Researcher: How does a small helical binder cover a site that mixes oily and aromatic side chains with charges of both signs? That is the problem posed by this polysaccharide pyruvyl transferase family protein from Klebsiella pneumoniae.

Target: MHQNNLKNKLNEILPFIKDKNEVIFLDYPVYLNVGDLLIYHGTENFFKENNINVKLRRSNARYSVKEIEKYLNPNTVILMQGGGNFGDLYPEFQKFRQDVVSSFPDTRIGFVE

Starting 74-residue minibinder: MSLYAEVFEVLMERLGDEDRLEVLEMFIEVERLGSEDEIERVAEKYADRLRNVDISPEELLEVLREFKREIASQ

Predicted complex (target, then binder):
Amino acid sequence: MHQNNLKNKLNEILPFIKDKNEVIFLDYPVYLNVGDLLIYHGTENFFKENNINVKLRRSNARYSVKEIEKYLNPNTVILMQGGGNFGDLYPEFQKFRQDVVSSFPDTRIGFVE
Amino acid sequence: MSLYAEVFEVLMERLGDEDRLEVLEMFIEVERLGSEDEIERVAEKYADRLRNVDISPEELLEVLREFKREIASQ
């Protein structure tokens, strides 16, 4: 059932992507959890199937507000793979999500899962 | 930062879309393997594809071993 939930979430996000070349993807999983890798694989496959050309991919460790600002324009959408750590609470991931939302208040931000 | 994390970030940032998907499938495949010989075969299978992103066959094998160890501890 998780694959159906992921597909539903991604399909809900798709109408908000006005320009398929203006997606930034943050917080792909670097730590080792197979469930998170399956979600990320599904997300990357969604990008391929819908001709979405992600122009910047950054993990939490390689993230920088200044770098992201260089890639922003009015049509840019930020997508994040947050929330995949339900069974093992990681406060640093909640902080990353909050930092992105607060740093880019005029940018559409979607959360995968 | 572990060797796995360093290599994984290089792979996600430098690979094209097709290769990125296949590398994600590689890690998912390795999760199901039970023996070192099987992990070595997977490393050999993908080594040529990763030459162009500055990941050596030895680095790939070490990354897969680290990945397997870490998921076994979950």

Modeller: It has to bury the nonpolar surface while giving polar groups suitable partners. All structures and outcomes here are computed, and real binding may differ.

Researcher: The first variant swaps binder residues F8N, E70K and I71L. What do the originals touch?

Modeller: F8 lies against the target's Y28, V30 and L37, E70 meets its L32, and I71 grazes L32. The variant ranks far worse than the start, our first reference, and has no reliable placement. Putting polar asparagine in a greasy patch is a plausible cause, though it isn't tested alone.

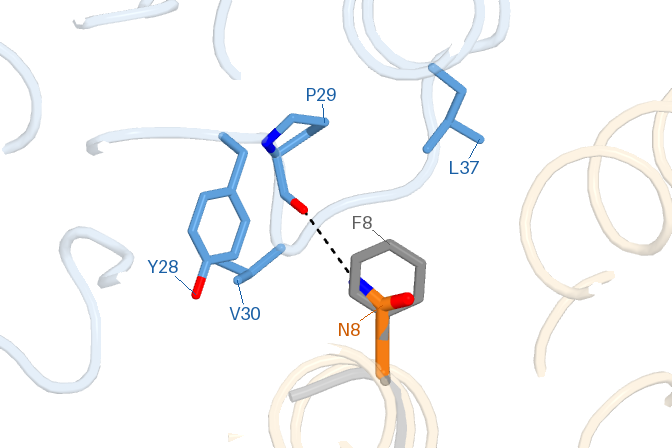
Binder swap F8N near target Y28, V30 and L37, with the old side chain gray, the new one orange and target residues blue. Dashes in these pictures mark polar contacts in a single prediction; some don't hold up in repeat predictions, and the text doesn't count them.

Researcher: What about E13R, R20E, L24F and E25M?

Modeller: E13 forms salt bridges with target R58 and R62, R20 lies along E44 and R57, L24 covers Y40 and H41, and E25 hydrogen-bonds to H41. Predicted affinity falls sharply, and the pose is uncertain. Arginine at binder position 13 would face positive charges, and methionine would give up the hydrogen bond, so several causes are possible.

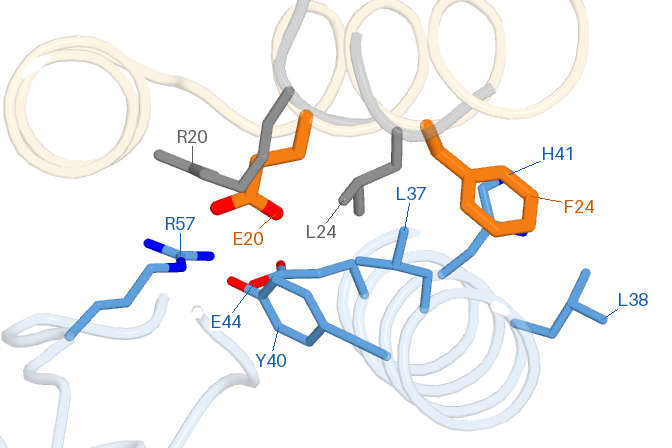
L24F and R20E laid onto the earlier pose, near target Y40, H41, E44 and R57.

Researcher: And E66R with Q74N?

Modeller: E66 has no lasting partner, while Q74 hydrogen-bonds to the backbone of target L32. The calculation strongly disfavors the pair and settles on no pose. Shorter asparagine might miss that backbone, but this hardly explains so large a loss.

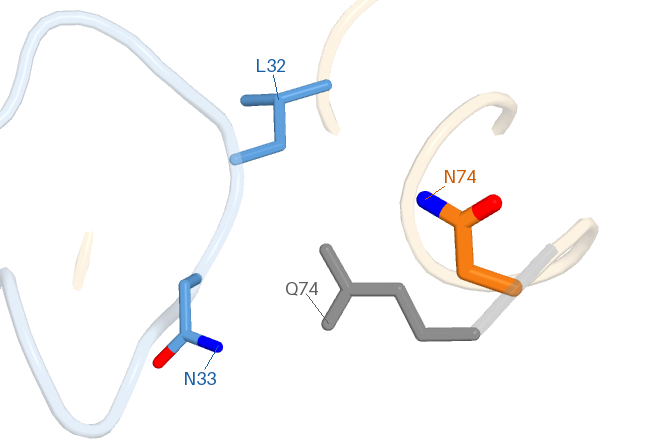
Q74N beside target L32 and N33.

Researcher: How do F8L and L24N fare?

Modeller: F8 sits on the target's Y28, V30 and L37, and L24 on its Y40 and H41. This variant is predicted to bind far worse, with no dependable pose. Losing an aromatic ring and making a leucine polar probably both weaken the nonpolar face.

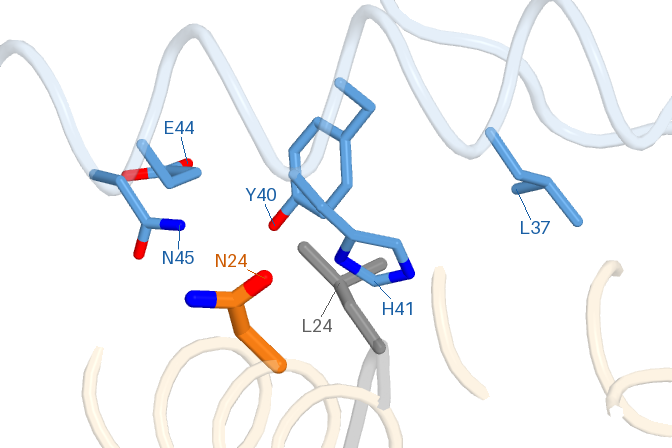
L24N near target L37, Y40, H41 and E44.

Researcher: Next come M12I and E18D.

Modeller: M12 rests on target Y28 and Y40, and E18 pairs with K48. The variant ranks better and becomes the reference. I12 keeps those tyrosines and reaches R57, while D18 retains the salt bridge. Binder E9 gains a hydrogen bond to Y28, although its salt bridge to R62 goes, as does that of E13 to R58. Stiffer isoleucine may suit the aromatic surface, but the swaps share the credit.

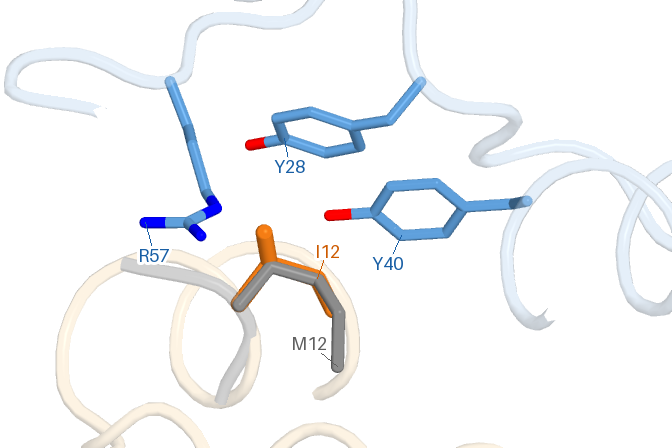
M12I among target Y28, Y40 and R57.

Researcher: What happens with I12M and E38R?

Modeller: I12 touches target Y28, Y40 and R57, and binder E38 has no regular contact. Predicted affinity decreases, so the reference stays. Methionine loses R57, the new arginine finds no partner, and binder D17 sits near the similarly charged target E44. That fits a preference for isoleucine, though E38R may contribute.

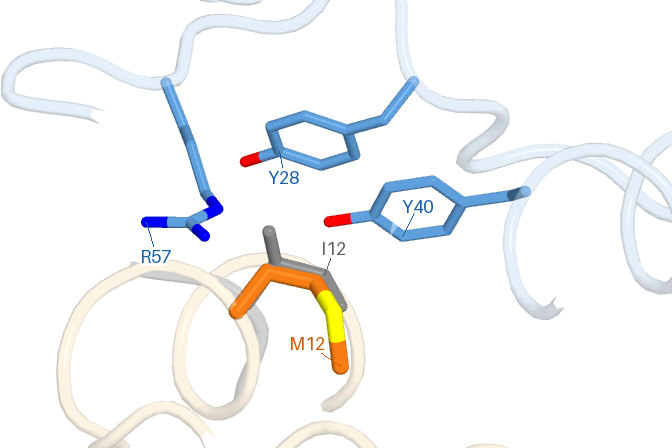
I12M beside target Y28, Y40 and R57.

Researcher: Consider E9A, L21P, L24T and F67M.

Modeller: E9 hydrogen-bonds to target Y28 and S59. L21 meets E44, N45 and K48, L24 meets Y40, H41 and E44, and F67 covers L32 and L37. The set ranks far worse, without a trustworthy pose. Alanine cannot make those side-chain hydrogen bonds, and proline probably disrupts the binder's second helix.

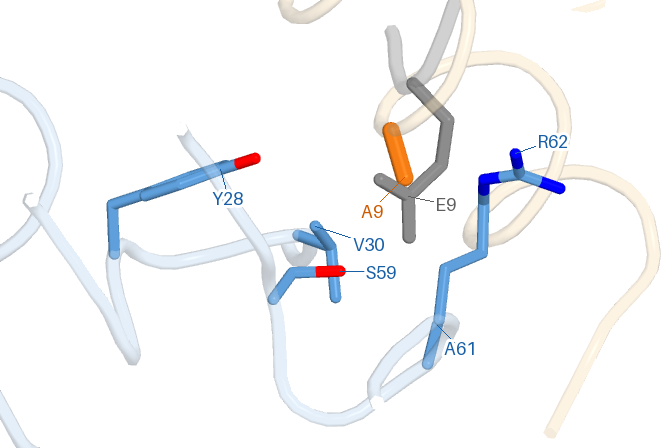
E9A near target Y28, V30, S59 and R62.

Researcher: What of A5R, I12M and E13W?

Modeller: A5 brushes target V30, I12 contacts Y28, Y40 and R57, and E13 pairs with R62. Predicted affinity falls steeply, and the binder's position is unresolved. Tryptophan cannot supply the salt bridge, and arginine may crowd V30.

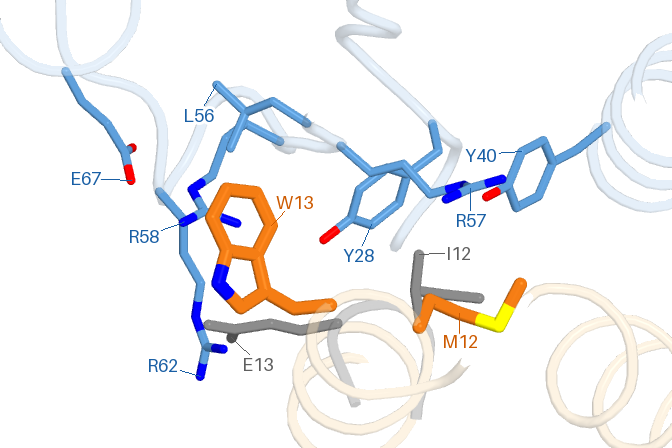
I12M and E13W laid onto the earlier pose, near target Y28, Y40, R58 and R62.

Researcher: And L24I with R51K?

Modeller: L24 lies on target Y40, H41 and E44, while R51 makes no steady contact. Predicted affinity is about unchanged, and the reference stands. I24 keeps Y40 and H41 but not E44, and K51 stays free. A similar-sized nonpolar side chain seems to serve equally well over these rings.

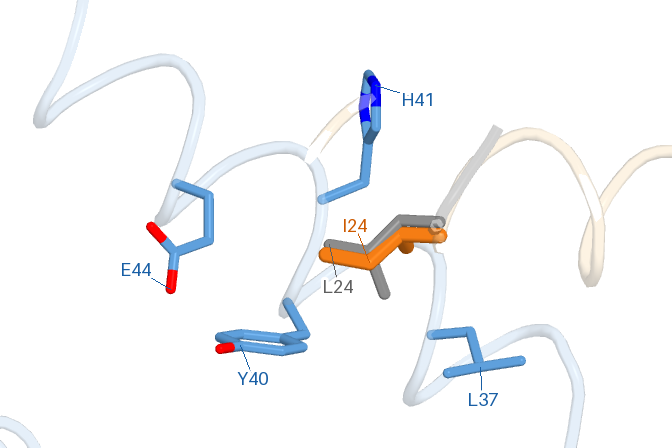
L24I near target Y40, H41 and E44.

Researcher: Now take Y4F, I12M, L24I and V53P.

Modeller: Y4 touches target L32, I12 and L24 flank Y40, and V53 has no stable partner. The combination is strongly disfavored by the calculation. F4 spreads onto target V30 and Y31, and I24 trades E44 for L37, but M12 loses R57. Binder F8 also leaves V30, and E9 loses its hydrogen bond to Y28. Those losses may outweigh the gains, or proline may strain the binder's loop.

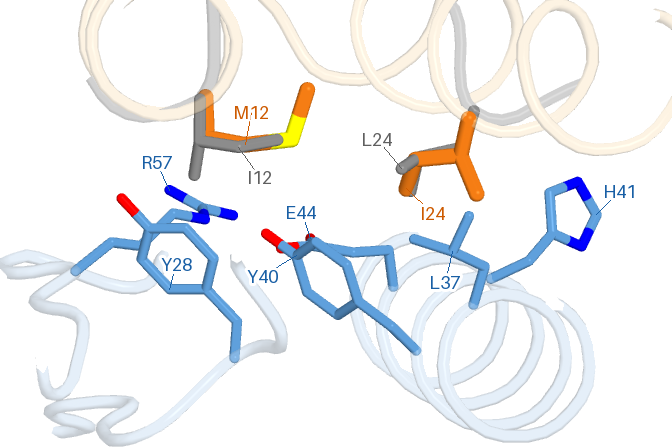
L24I and I12M near target Y28, L37, Y40, H41 and R57.

Researcher: What do I12W, L24H, E25H and E31Y do?

Modeller: I12 and L24 lie on either side of target Y40, E25 hydrogen-bonds to H41, and binder E31 touches V34. The variant ranks far worse, and no convincing complex emerges. So many new rings may overcrowd the interface.

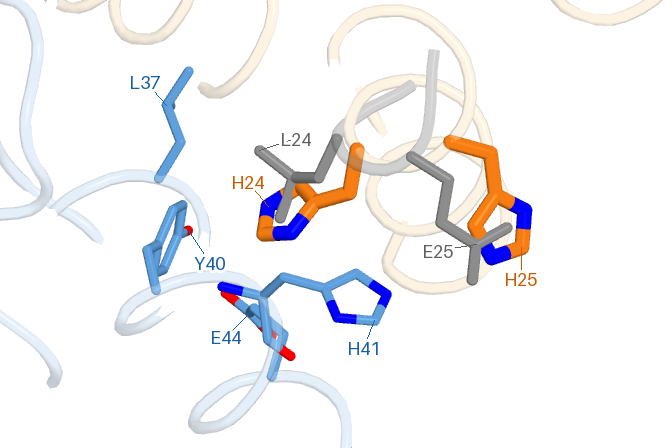
L24H and E25H laid onto the earlier pose, near target Y40, H41 and E44.

Researcher: How about A5G and L21A?

Modeller: A5 skims target V30, and L21 lies across E44, N45 and K48. Predicted affinity decreases greatly. G5 still skims V30, and binder F27 gains L37, but A21 only grazes H41 and N45. Leucine probably provides useful cover even over polar residues, and glycine may loosen the first helix.

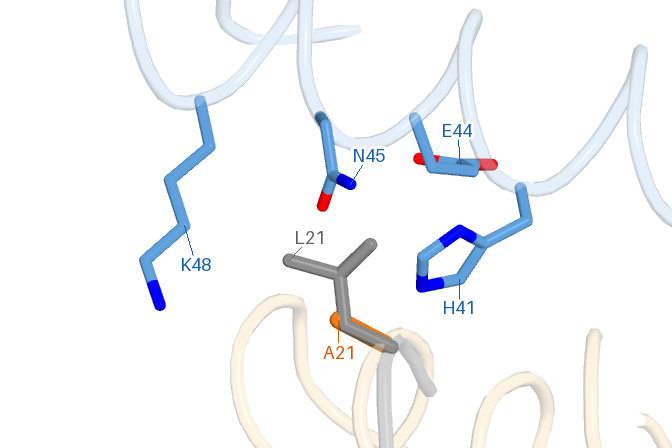
L21A near target H41, E44, N45 and K48.

Researcher: Then E9D, E13W and R20E?

Modeller: E9 hydrogen-bonds to target Y28 and S59, E13 pairs with R62, and R20 lies against E44 and R57. This variant is predicted to bind far worse, and its pose is unreliable. E13W removes a salt bridge and R20E could put an acid beside E44, but neither effect is isolated.

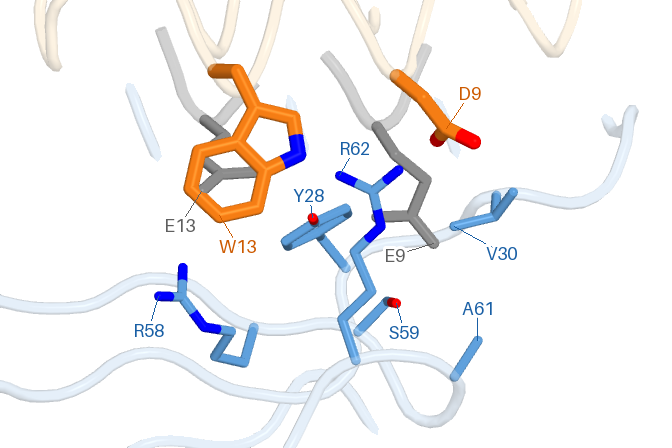
E9D and E13W laid onto the earlier pose, near target Y28, R58, S59 and R62.

Researcher: What about S2P, L24I and S56T?

Modeller: Neither serine has a consistent target contact, and L24 covers Y40, H41 and E44. Predicted affinity rises, making this the reference. P2 meets target Y31, I24 keeps the leucine's partners, and T56 remains unengaged. Binder M1 gains V30 and A61, and Y4 hydrogen-bonds to the L32 backbone, although E9 leaves Y28 and I12 leaves R57. Since L24I accompanied no change earlier, a better-seated N-terminus is the likelier explanation.

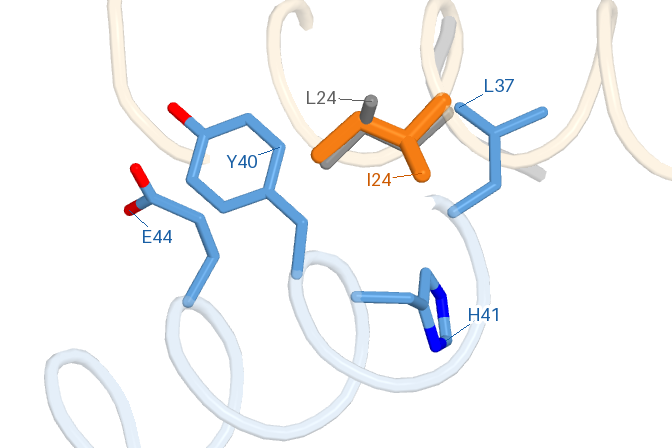
L24I beside target L37, Y40, H41 and E44.

Researcher: And E6R, E9D, E31S and S73A?

Modeller: E9 hydrogen-bonds to target S59 and touches V30 and R62, binder E31 touches V34, and E6 and S73 lack steady partners. The calculation favors this variant, which becomes the reference. D9 keeps the glutamate's contacts and adds hydrogen bonding to target Y28, including a backbone interaction. S31 only brushes V34, and R6 and A73 stay free. Binder E13 settles against R58, while it and F8 lose Y28. The shorter acid may fit this loop well, though its earlier appearance in a far worse variant shows that the accompanying swaps matter.

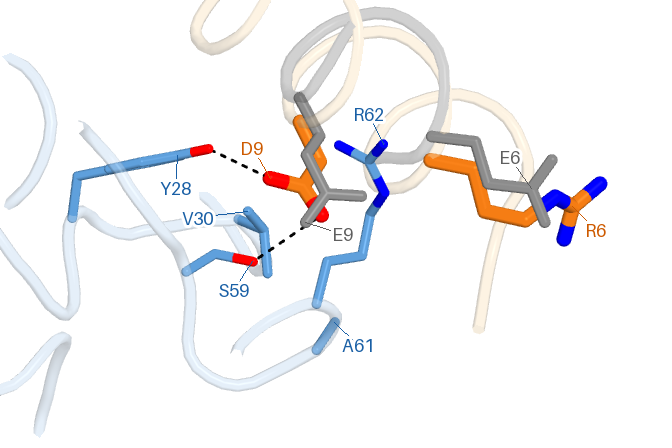
E9D and E6R near target Y28, V30, S59 and R62.

Researcher: What happens with A5L, E13T and R32E?

Modeller: A5 rests on target V30, E13 bridges R58 and R62, and binder R32 grazes L38. The variant ranks far worse. T13 offers only a hydrogen bond to R62, and E32 has no partner. L5 reaches target Y31 and L32, but binder P2 loses Y31, Y4 its backbone hydrogen bond, and F8 V30. Leucine may displace its neighbors while threonine sacrifices charge pairing.

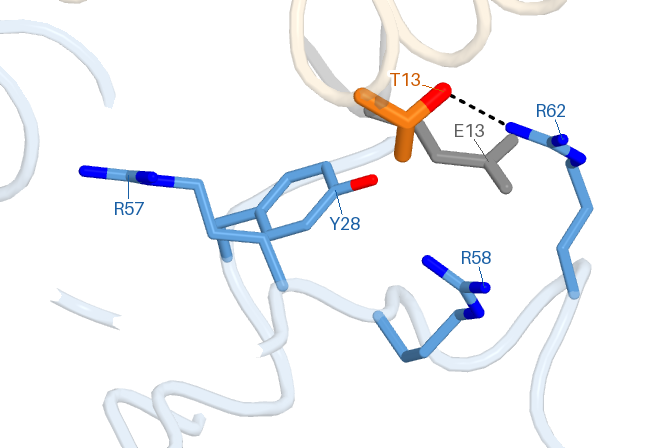
E13T near target Y28, R57, R58 and R62.

Researcher: Which design is best overall?

Modeller: The current reference, carrying S2P, E6R, E9D, M12I, E18D, L24I, E31S, S56T and S73A. It ranks far better than the start, with a confidently predicted interface.

Final design: MPLYARVFDVLIERLGDDDRLEVIEMFIEVSRLGSEDEIERVAEKYADRLRNVDITPEELLEVLREFKREIAAQ

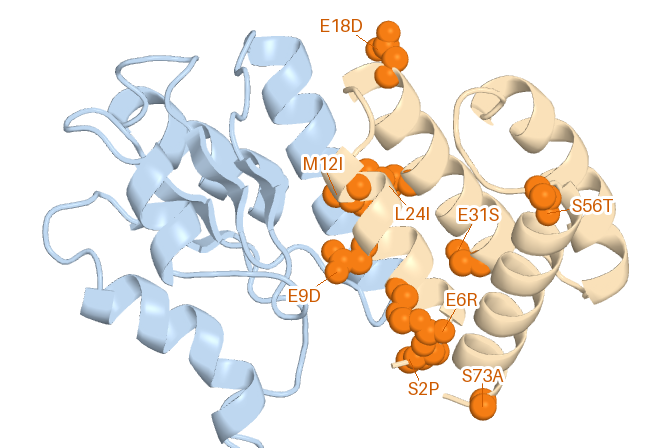
The final complex, with the target pale blue, the binder pale orange and side chains that differ from the start as orange spheres.

Researcher: So what does this target want from a binder?

Modeller: The predictions favor a nonpolar face edged with acids. Binder F8, F27, I28 and F67 cover the target patch around L32 and L37. Isoleucine at 12 and leucine or isoleucine at 24 suit target Y40 and its neighbors, and leucine at 21 covers E44. Proline at 2, tyrosine at 4 and alanine at 5 fit the target loop from V30 to L32.

Around that face, the predictions favor an acid at 9 for hydrogen bonds to target Y28 and S59, E13 for R58 and R62, D17 for R57, D18 for K48 and E25 for H41. They disfavor variants that remove the acid at 13, put polar groups at 8 or 24, shrink 21, enlarge 5 or add bulky rings at 12 and 24. Because the swaps come in groups, each of these preferences remains an inference.